The starting design, a helical minibinder of 77 residues, had no well-defined position against its target, a putative restriction endonuclease domain-containing protein from Streptomyces. All structures and outcomes reported here were predicted by a structural model and, though plausible, have not been checked by experiment.

The target sequence, possibly a single domain of the protein, was: MSLGLRALSLADGNHREMIAWLQRVCMQHRPDLWLHAESGLKTERHRKGRARADGVLVRVGGLKGQGEWSEADGALMAVEITSYDSDTNQRDRVEKPDGYAAAGIPVYLLIDRDDASVVVFNQPEDGRYRHEEKLPFGATVKLPEPVNFDLDTEPLKEFVD

The starting binder sequence was: SPLAELVEIFDRVFNLYEELIGDDLTEEDIKEFEEAFKLMINLDPDDIEAIREIKEKLMKILEVFEEKRKKKKAKQQ

Co-folded model of the target and the binder:
């Protein structure tokens, strides 16, 4: 029991480390944005997405001036990181992208630990992302507007066994 | 890891900031949060001493923000 629990904790630990790494990288490149990690409280209440995401990137500047998360200034990017095999079905690759596109989220970033790839979806239109680019871990991934920076994914290799 | 723990604490502070901004934070509170934000941006992930120092600062901010959230709830009752 404790050995099995320790193995589950390690896998959850790598998921946690990837999120923290991404939060820091986003902050460094875009200090006007913040990637909120899913805590089960904040991101599941995101009105525009109506979906639970591992990360949701939103604007920080202007919060005081506008006072709220307007739907126009809502989520800029949704992030999903695959977990165990039971969580690696087609939901993250098929159902969630359509849901995020229908919600008008400009960018969806999928970190797929099953095949060590990063997939960037963008250009939401009619409930679908019209553009998709898949690159292996280690590649430099272009995060399109409104995120607008290049993500060096080499560090993701440190979080896989 | 120390970095992941720091980021988790910062995220909790950030969530409280978003809940309290507008009516419940003073200008000094906002300045303290913005200073912590800058420290996070400039953090060297290998600098364990900086991580510890920023964590201590964030824990103090967290305490202040949690107290203000508690007072906000008391006023609404």
């Amino acid at each position: 029991m404790s050995l099995g629990l320790r193995a589950l904790s390690l896998a959850d630990g790598n998921h946690r480390e990837m999120i923290a790494w991404l939060q820091r990288v986003c902050m460094q490149h875009r200090p006007d944005l913040w990637l909120h990690a899913e805590s089960g409280l904040k991101t599941e209440r995101h009105r525009k997405g109506r979906a639970r995401a591992d990360g949701v990137l939103v604007r920080v500047g202007g919060l005081k001036g506008q006072g709220e998360w307007s739907e126009a200034d809502g989520a800029l990017m949704a992030v999903e990181i695959t977990s165990y095999d039971s969580d690696t079905n087609q939901r993250d690759r098929v159902e969630k992208p359509d849901g995020y596109a229908a919600a008008g989220i400009p960018v969806y970033l999928l970190i797929d630990r099953d095949d060590a790839s990063v997939v960037v979806f963008n250009q939401p239109e009619d409930g679908r992302y019209r553009h998709e680019e898949k690159l292996p871990f280690g590649a430099t991934v272009k995060l399109p507007e409104p995120v607008n920076f290049d993500l060096d994914t080499e560090p993701l290799k440190e979080f896989v066994d | 890891s120390p970095l992941a723990e720091l980021v988790e604490i910062f995220d909790r502070v950030f969530n409280l900031y978003e809940e309290l901004i507008g009516d419940d934070l003073t200008e000094e509170d906002i300045k303290e949060f913005e200073e912590a934000f800058k420290l996070m941006i400039n953090l060297d992930p290998d600098d364990i001493e900086a991580i510890r120092e920023i964590k201590e600062k964030l824990m103090k901010i967290l305490e202040v923000f949690e107290e203000k959230r508690k007072k906000k709830k008391a006023k609404q009752q």

Each mutant was made from the best design so far, termed the baseline, and compared with it.

The first mutant, E18L, ranked worse than the starting design. It exchanged a carboxylate in helix 1 of the binder for a hydrophobic side chain. Neither version had a reliable placement, so no contact could explain the difference.

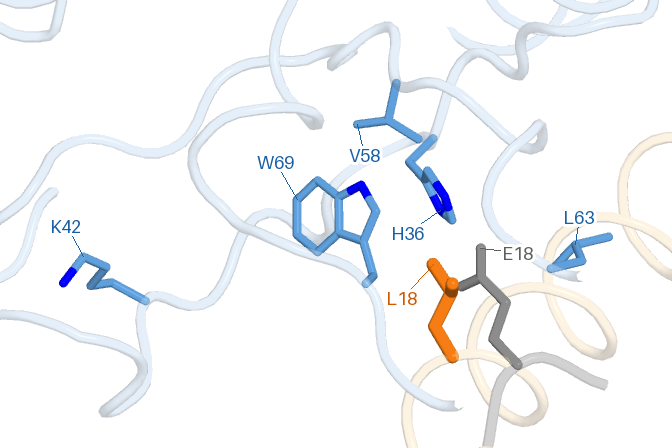
E18L near target His36, Val58 and Leu63, with the old side chain in gray, the new one in orange and target residues in blue. Only one of the repeated predictions is pictured each time, with dashes for its possible hydrogen bonds; the text goes by what most predictions agree on, which may be fewer bonds.

V7I left the ranking about the same and was not kept. The binder now had a defined position, with Ile7 of helix 1 resting against target Ala20 and Gln23, but this brought no evident advantage.

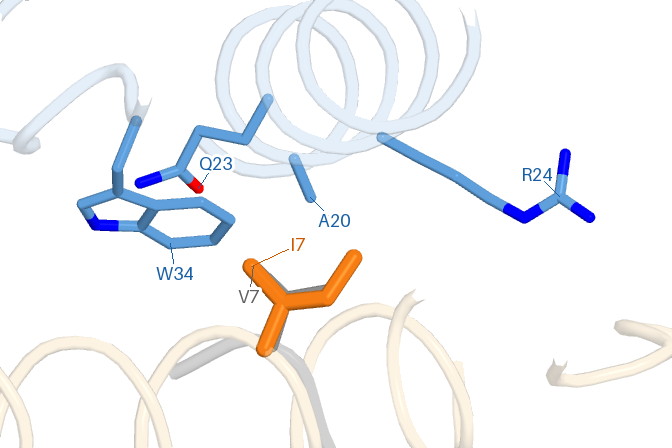
V7I with target Ala20, Gln23, Arg24 and Trp34.

The calculation disfavored F14L, which replaced an aromatic ring in helix 1 with a smaller aliphatic group. The binder's position was uncertain both before and after, leaving the cause unresolved.

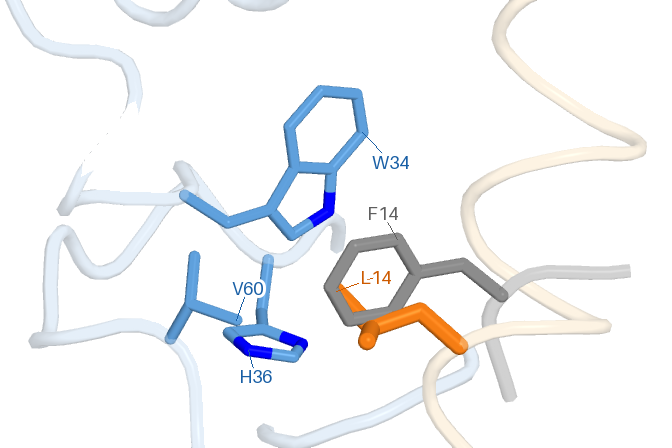
F14L with target Trp34, His36 and Val60.

E5P+L43G was neither favored nor disfavored, and the baseline stood. Binder Pro5, in helix 1, only grazed target Arg16, while Gly43, in a loop, hydrogen-bonded through its backbone to target Arg24. Proline restricts a backbone and glycine loosens it, but their separate effects could not be distinguished.

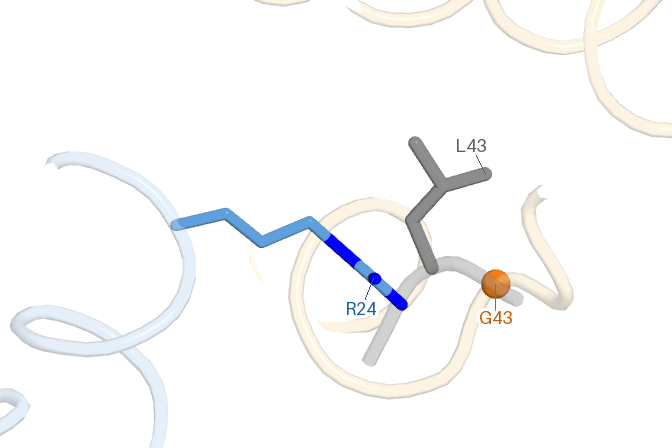
L43G with target Arg24.

F37K was far more likely to bind, by the model, and became the baseline. Where the starting design had been unplaced, Lys37 in helix 2 now lay against target Met27 and hydrogen-bonded to the backbone of target Pro31. Lysine probably suited this site because its methylene chain could cover a nonpolar surface while its amine reached a carbonyl, a bond unavailable to phenylalanine.

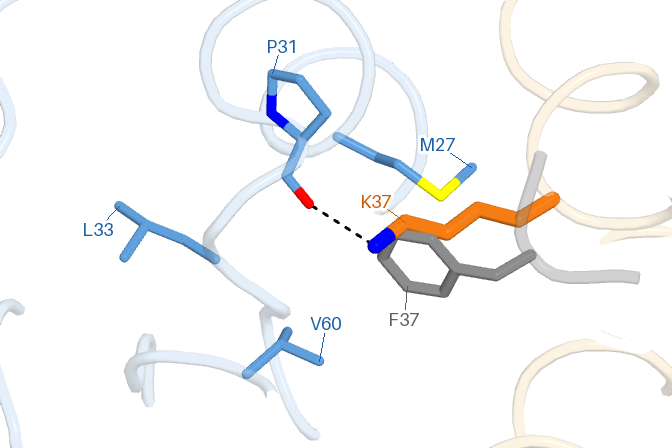
F37K with target Met27, Pro31, Leu33 and Val60.

V7A+I41F ranked far worse. In the baseline, binder Val7 had rested on target Ala20 and Gln23, and binder Ile41, in helix 2, had fitted against target Met27 and Gln28, with a backbone hydrogen bond to the latter. The mutant could no longer be placed reliably. Alanine may have left a gap, or phenylalanine may have crowded the target helix, but neither was tested alone.

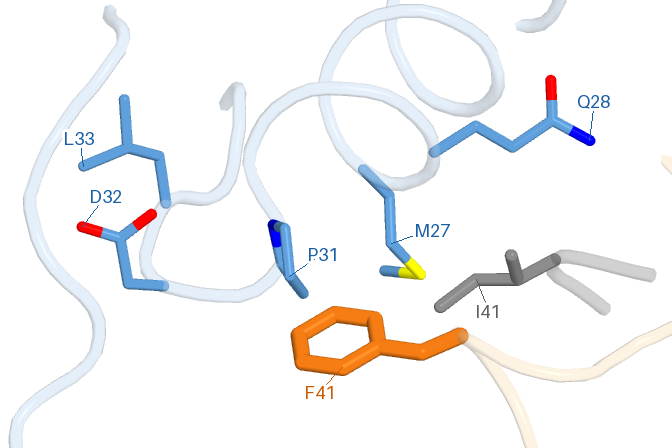
I41F with target Met27, Gln28 and Pro31.

L43M was favored by the calculation and carried forward. Binder Leu43 had met target Arg24 through a backbone hydrogen bond; Met43 kept that bond and also packed against the arginine, perhaps because an unbranched, flexible chain lay more easily along it. Helix 1 contacts changed as well: binder Val7 reached target Trp34, and binder Asp11 gained hydrogen bonds to target His36 and the Ala37 backbone. Bonds from binder Glu18 to target His36 and from the binder Ile21 backbone to target Lys64 were lost, so the benefit may have reflected a wider resettling.

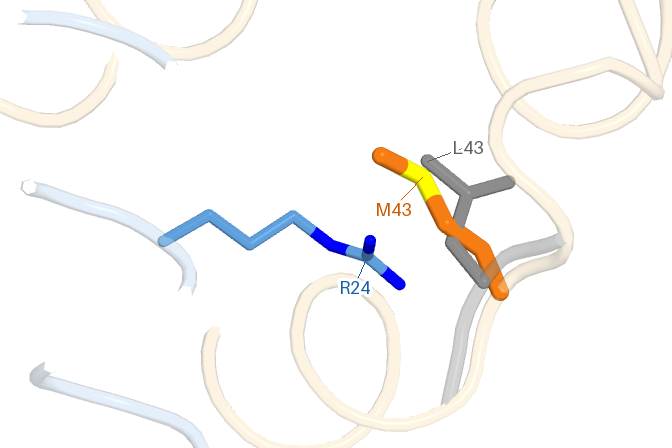
L43M with target Arg24.

A4Q+R12K+I21W, all in helix 1, was strongly disfavored. Binder Gln4 lay against target Arg16, which alanine had only brushed, and position 12 made no lasting contact as either residue. Binder Trp21 extended the isoleucine's contact with target Lys64 to Gly61 and Gly62, while binder Asp11 lost its packing against target Trp34. Added bulk toward the ends of the helix may have disturbed the fit at its middle.

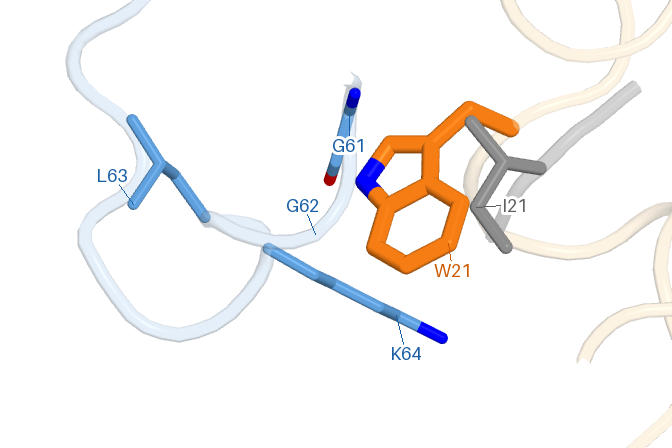
I21W with target Gly61, Gly62, Leu63 and Lys64.

By the model, F14E was much less likely to bind. Binder Phe14 had covered target Trp34, His36, Val58 and Val60, of which glutamate retained only Trp34. The helix 1 contacts gained with Met43 disappeared, and the earlier bonds from binder Glu18 and Ile21 returned. A charged group was probably costly to place against this largely nonpolar patch.

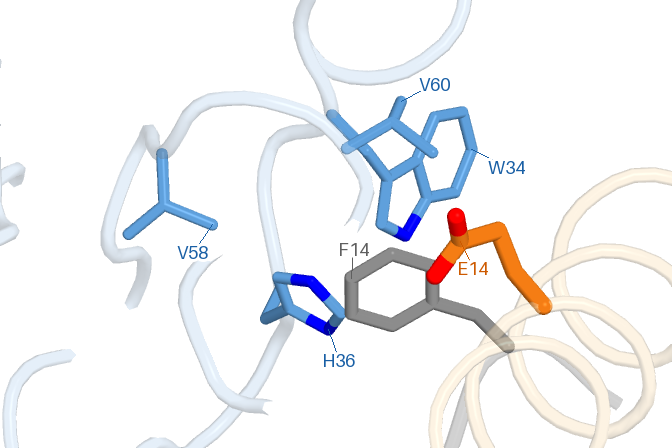
F14E with target Trp34, His36, Val58 and Val60.

L3F ranked far below the baseline. Near the start of helix 1, binder Leu3 had scarcely reached target Arg24, whereas Phe3 pressed against target Ala20, Trp21 and Arg24. Farther along, binder Tyr17 and Ile21 lost contact with target Val60 and Lys64, respectively. The ring may have acted as a wedge, gaining local contact while lifting the other end of the helix.

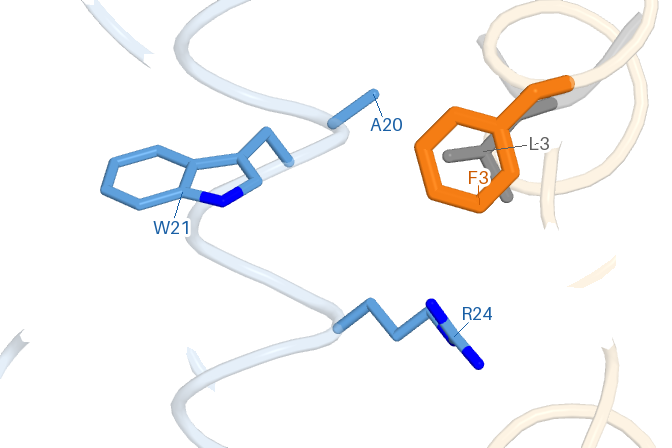
L3F with target Ala20, Trp21 and Arg24.

The calculation strongly disfavored E8L+E18Y+E19D. Leucine at binder position 8 abolished a salt bridge with target Arg16. Binder Glu18 had bonded to the target Gly61 backbone and lain against Gly61 and Leu63; tyrosine instead met target Val60 and Gly67. Binder position 19 stayed clear of the target, and the Val7 and Asp11 contacts gained with Met43 were again lost. The missing polar interactions along helix 1 were a plausible cause, although no single replacement could be blamed.

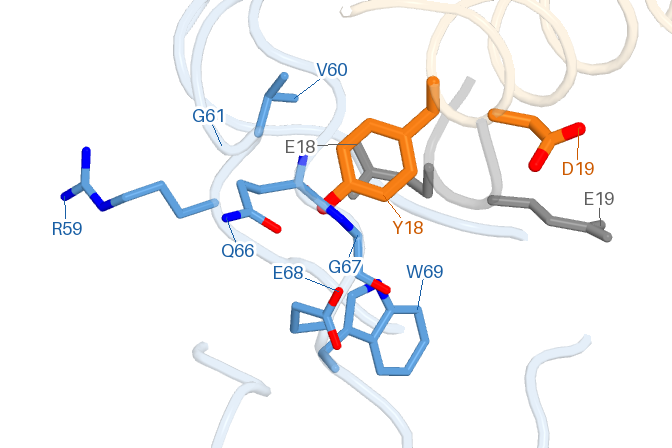
E18Y+E19D with target Val60, Gly61, Gly67 and their neighbors.

E27P ranked about level with the baseline and was not retained. Neither residue at this helix 2 position engaged the target consistently, and the loss of packing between binder Glu18 and target Leu63 had no apparent cost.

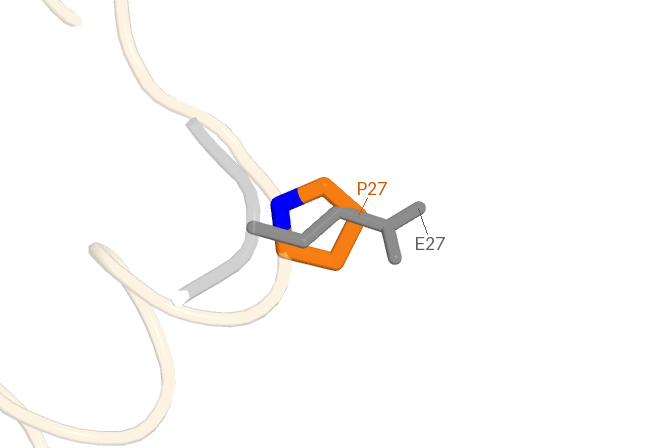
E27P, with no target residue near enough to be drawn.

N15S+P45A ranked better, and both replacements entered the baseline. Before and after, binder position 15 in helix 1 only skimmed target His36, as loop position 45 did target Arg24. Elsewhere, binder Met40 gained contact with target Trp34, and the binder Ile41 backbone lost a hydrogen bond to target Arg24. These changes did not clearly explain the improvement.

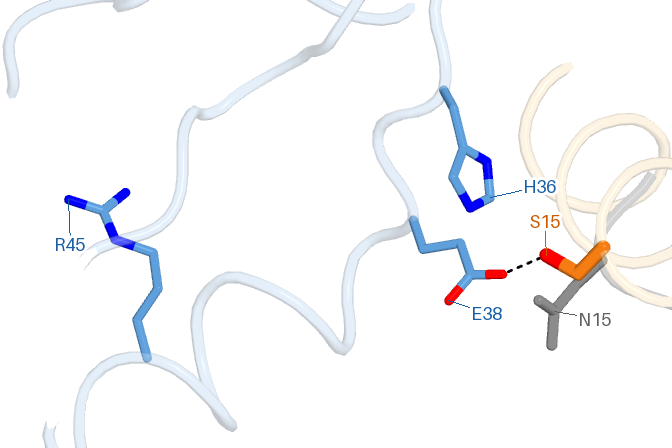
N15S with target His36, Glu38 and Arg45.

F14N+E18S+G22D was more likely to bind, by the model, and was adopted whole. In the loop after helix 1, where glycine had made no stable contact, binder Asp22 formed a salt bridge with target Lys64. Binder Ser18 gave up the glutamate's bonds to the target Gly61 and Leu63 backbones, but stayed against Gly61 and bonded to Lys64 through its own backbone. Binder Tyr17 also reached Gly61. Binder Asn14 kept only target Trp34 from the phenylalanine's patch, and binder Asp11 and Met40 lost their respective links to target His36 and Trp34.

Engaging Lys64 may have outweighed these losses, and neutral asparagine may have been easier to accommodate than glutamate. Since both single replacements of Phe14 had ranked worse, however, Asn14 could not be assumed helpful in itself.

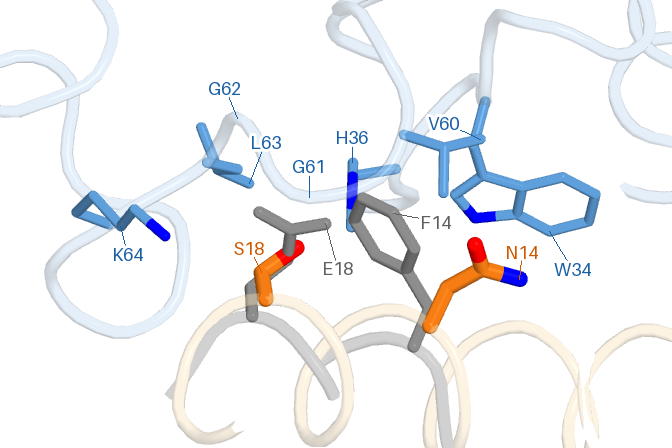
F14N+E18S with target Trp34, His36, Val60, Gly61 and Lys64.

D11E ranked far worse. Binder Asp11 had lain against target Trp34 and hydrogen-bonded to target Gln23, Trp34 and the Ala37 backbone. Glutamate kept the packing, but of those bonds only the one to Gln23. Binder Asn14, Ser15 and Tyr17 lost their respective interactions with target Trp34, His36 and Val60, although binder Lys37 gained packing against target Pro31. With the charge unchanged, the extra methylene probably spoiled a geometry that required a short side chain.

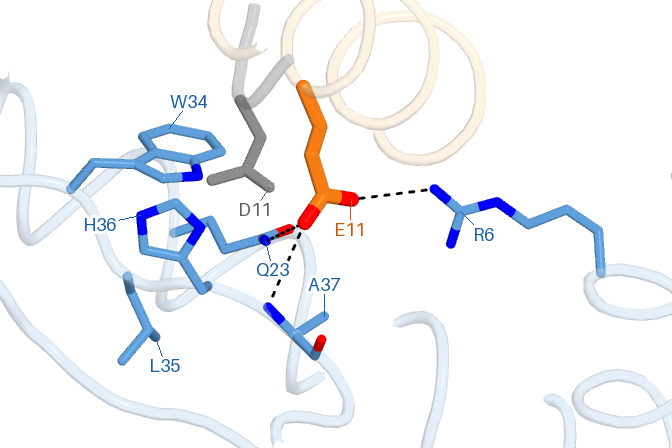
D11E with target Gln23, Trp34, His36 and Ala37.

The model judged S1K+F10Y+D11K much less likely to bind. Binder Ser1 had hydrogen-bonded to target Glu17, binder Phe10 had covered target Met27 and Trp34, and binder Asp11 had held its polar network. The mutant had no dependable placement. Charge reversal and added length at position 11 were plausible causes, given the glutamate result, but the other replacements could have contributed.

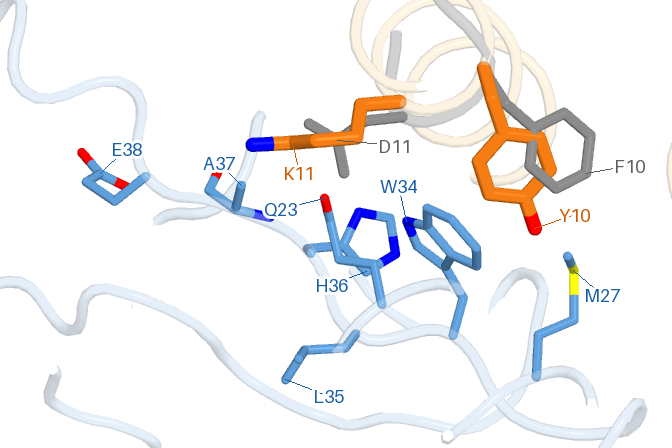
F10Y+D11K, laid onto the earlier design's pose, with target Gln23, Met27, Trp34 and Ala37.

E5A+M40E+A45F was heavily disfavored by the calculation. Binder Glu5 and Ala45 had been only marginally in touch with target Arg16 and Arg24, respectively, whereas Met40 in helix 2 had rested on target Met27 and bonded through its backbone to Arg24. The mutant's position became uncertain. A carboxylate beside Met27 may have been responsible, although that change was not isolated.

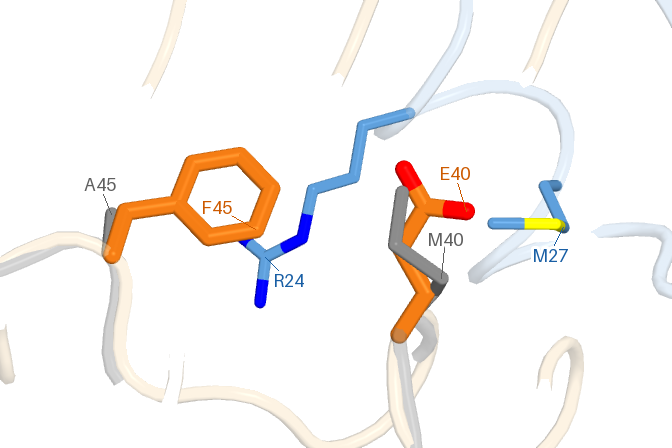
M40E+A45F, laid onto the earlier design's pose, with target Arg24 and Met27.

The best design overall carried F14N+N15S+E18S+G22D+F37K+L43M+P45A. It ranked far better than the start, and its interface was predicted with confidence.

Its sequence was: SPLAELVEIFDRVNSLYSELIDDDLTEEDIKEFEEAKKLMINMDADDIEAIREIKEKLMKILEVFEEKRKKKKAKQQ

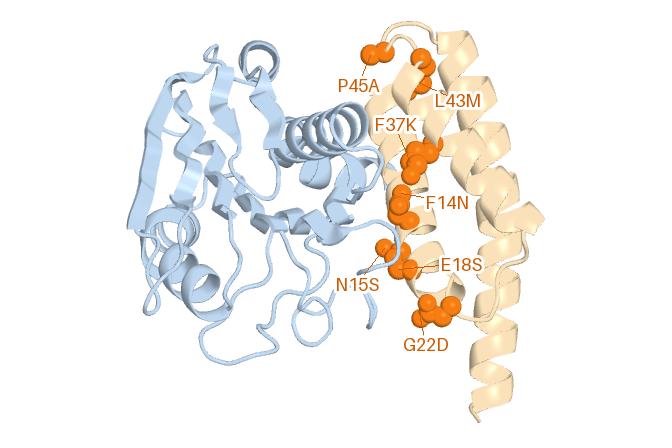
The final complex, with the target in pale blue, the binder in pale orange and side chains differing from the start as orange spheres.

Taken together, the predictions favored a binder that covered target Met27 and Trp34 with nonpolar groups and secured them with well-spaced polar contacts. Single replacements gave the clearest support to lysine at binder position 37, spanning target Met27 and the Pro31 backbone; methionine at 43, along target Arg24; and a short aspartate at 11, between target Gln23, Trp34 and Ala37. Binder Val7, Phe10, Met40 and Ile41 supplied hydrophobic packing against the target helix, and binder Tyr17 and Phe33 covered target Val60. Acidic residues at binder positions 8 and 22 paired with target Arg16 and Lys64, and serines at 1, 15 and 18 added hydrogen bonds, though their individual worth was not established.

The predictions argued against lengthening the side chain at binder position 11, introducing an aromatic ring at 3, or substituting leucine or glutamate alone for Phe14. Less directly, they discouraged charge at 40 and added bulk at 21 or 41. Extra local packing was not favored when it came at the expense of the fit along helix 1.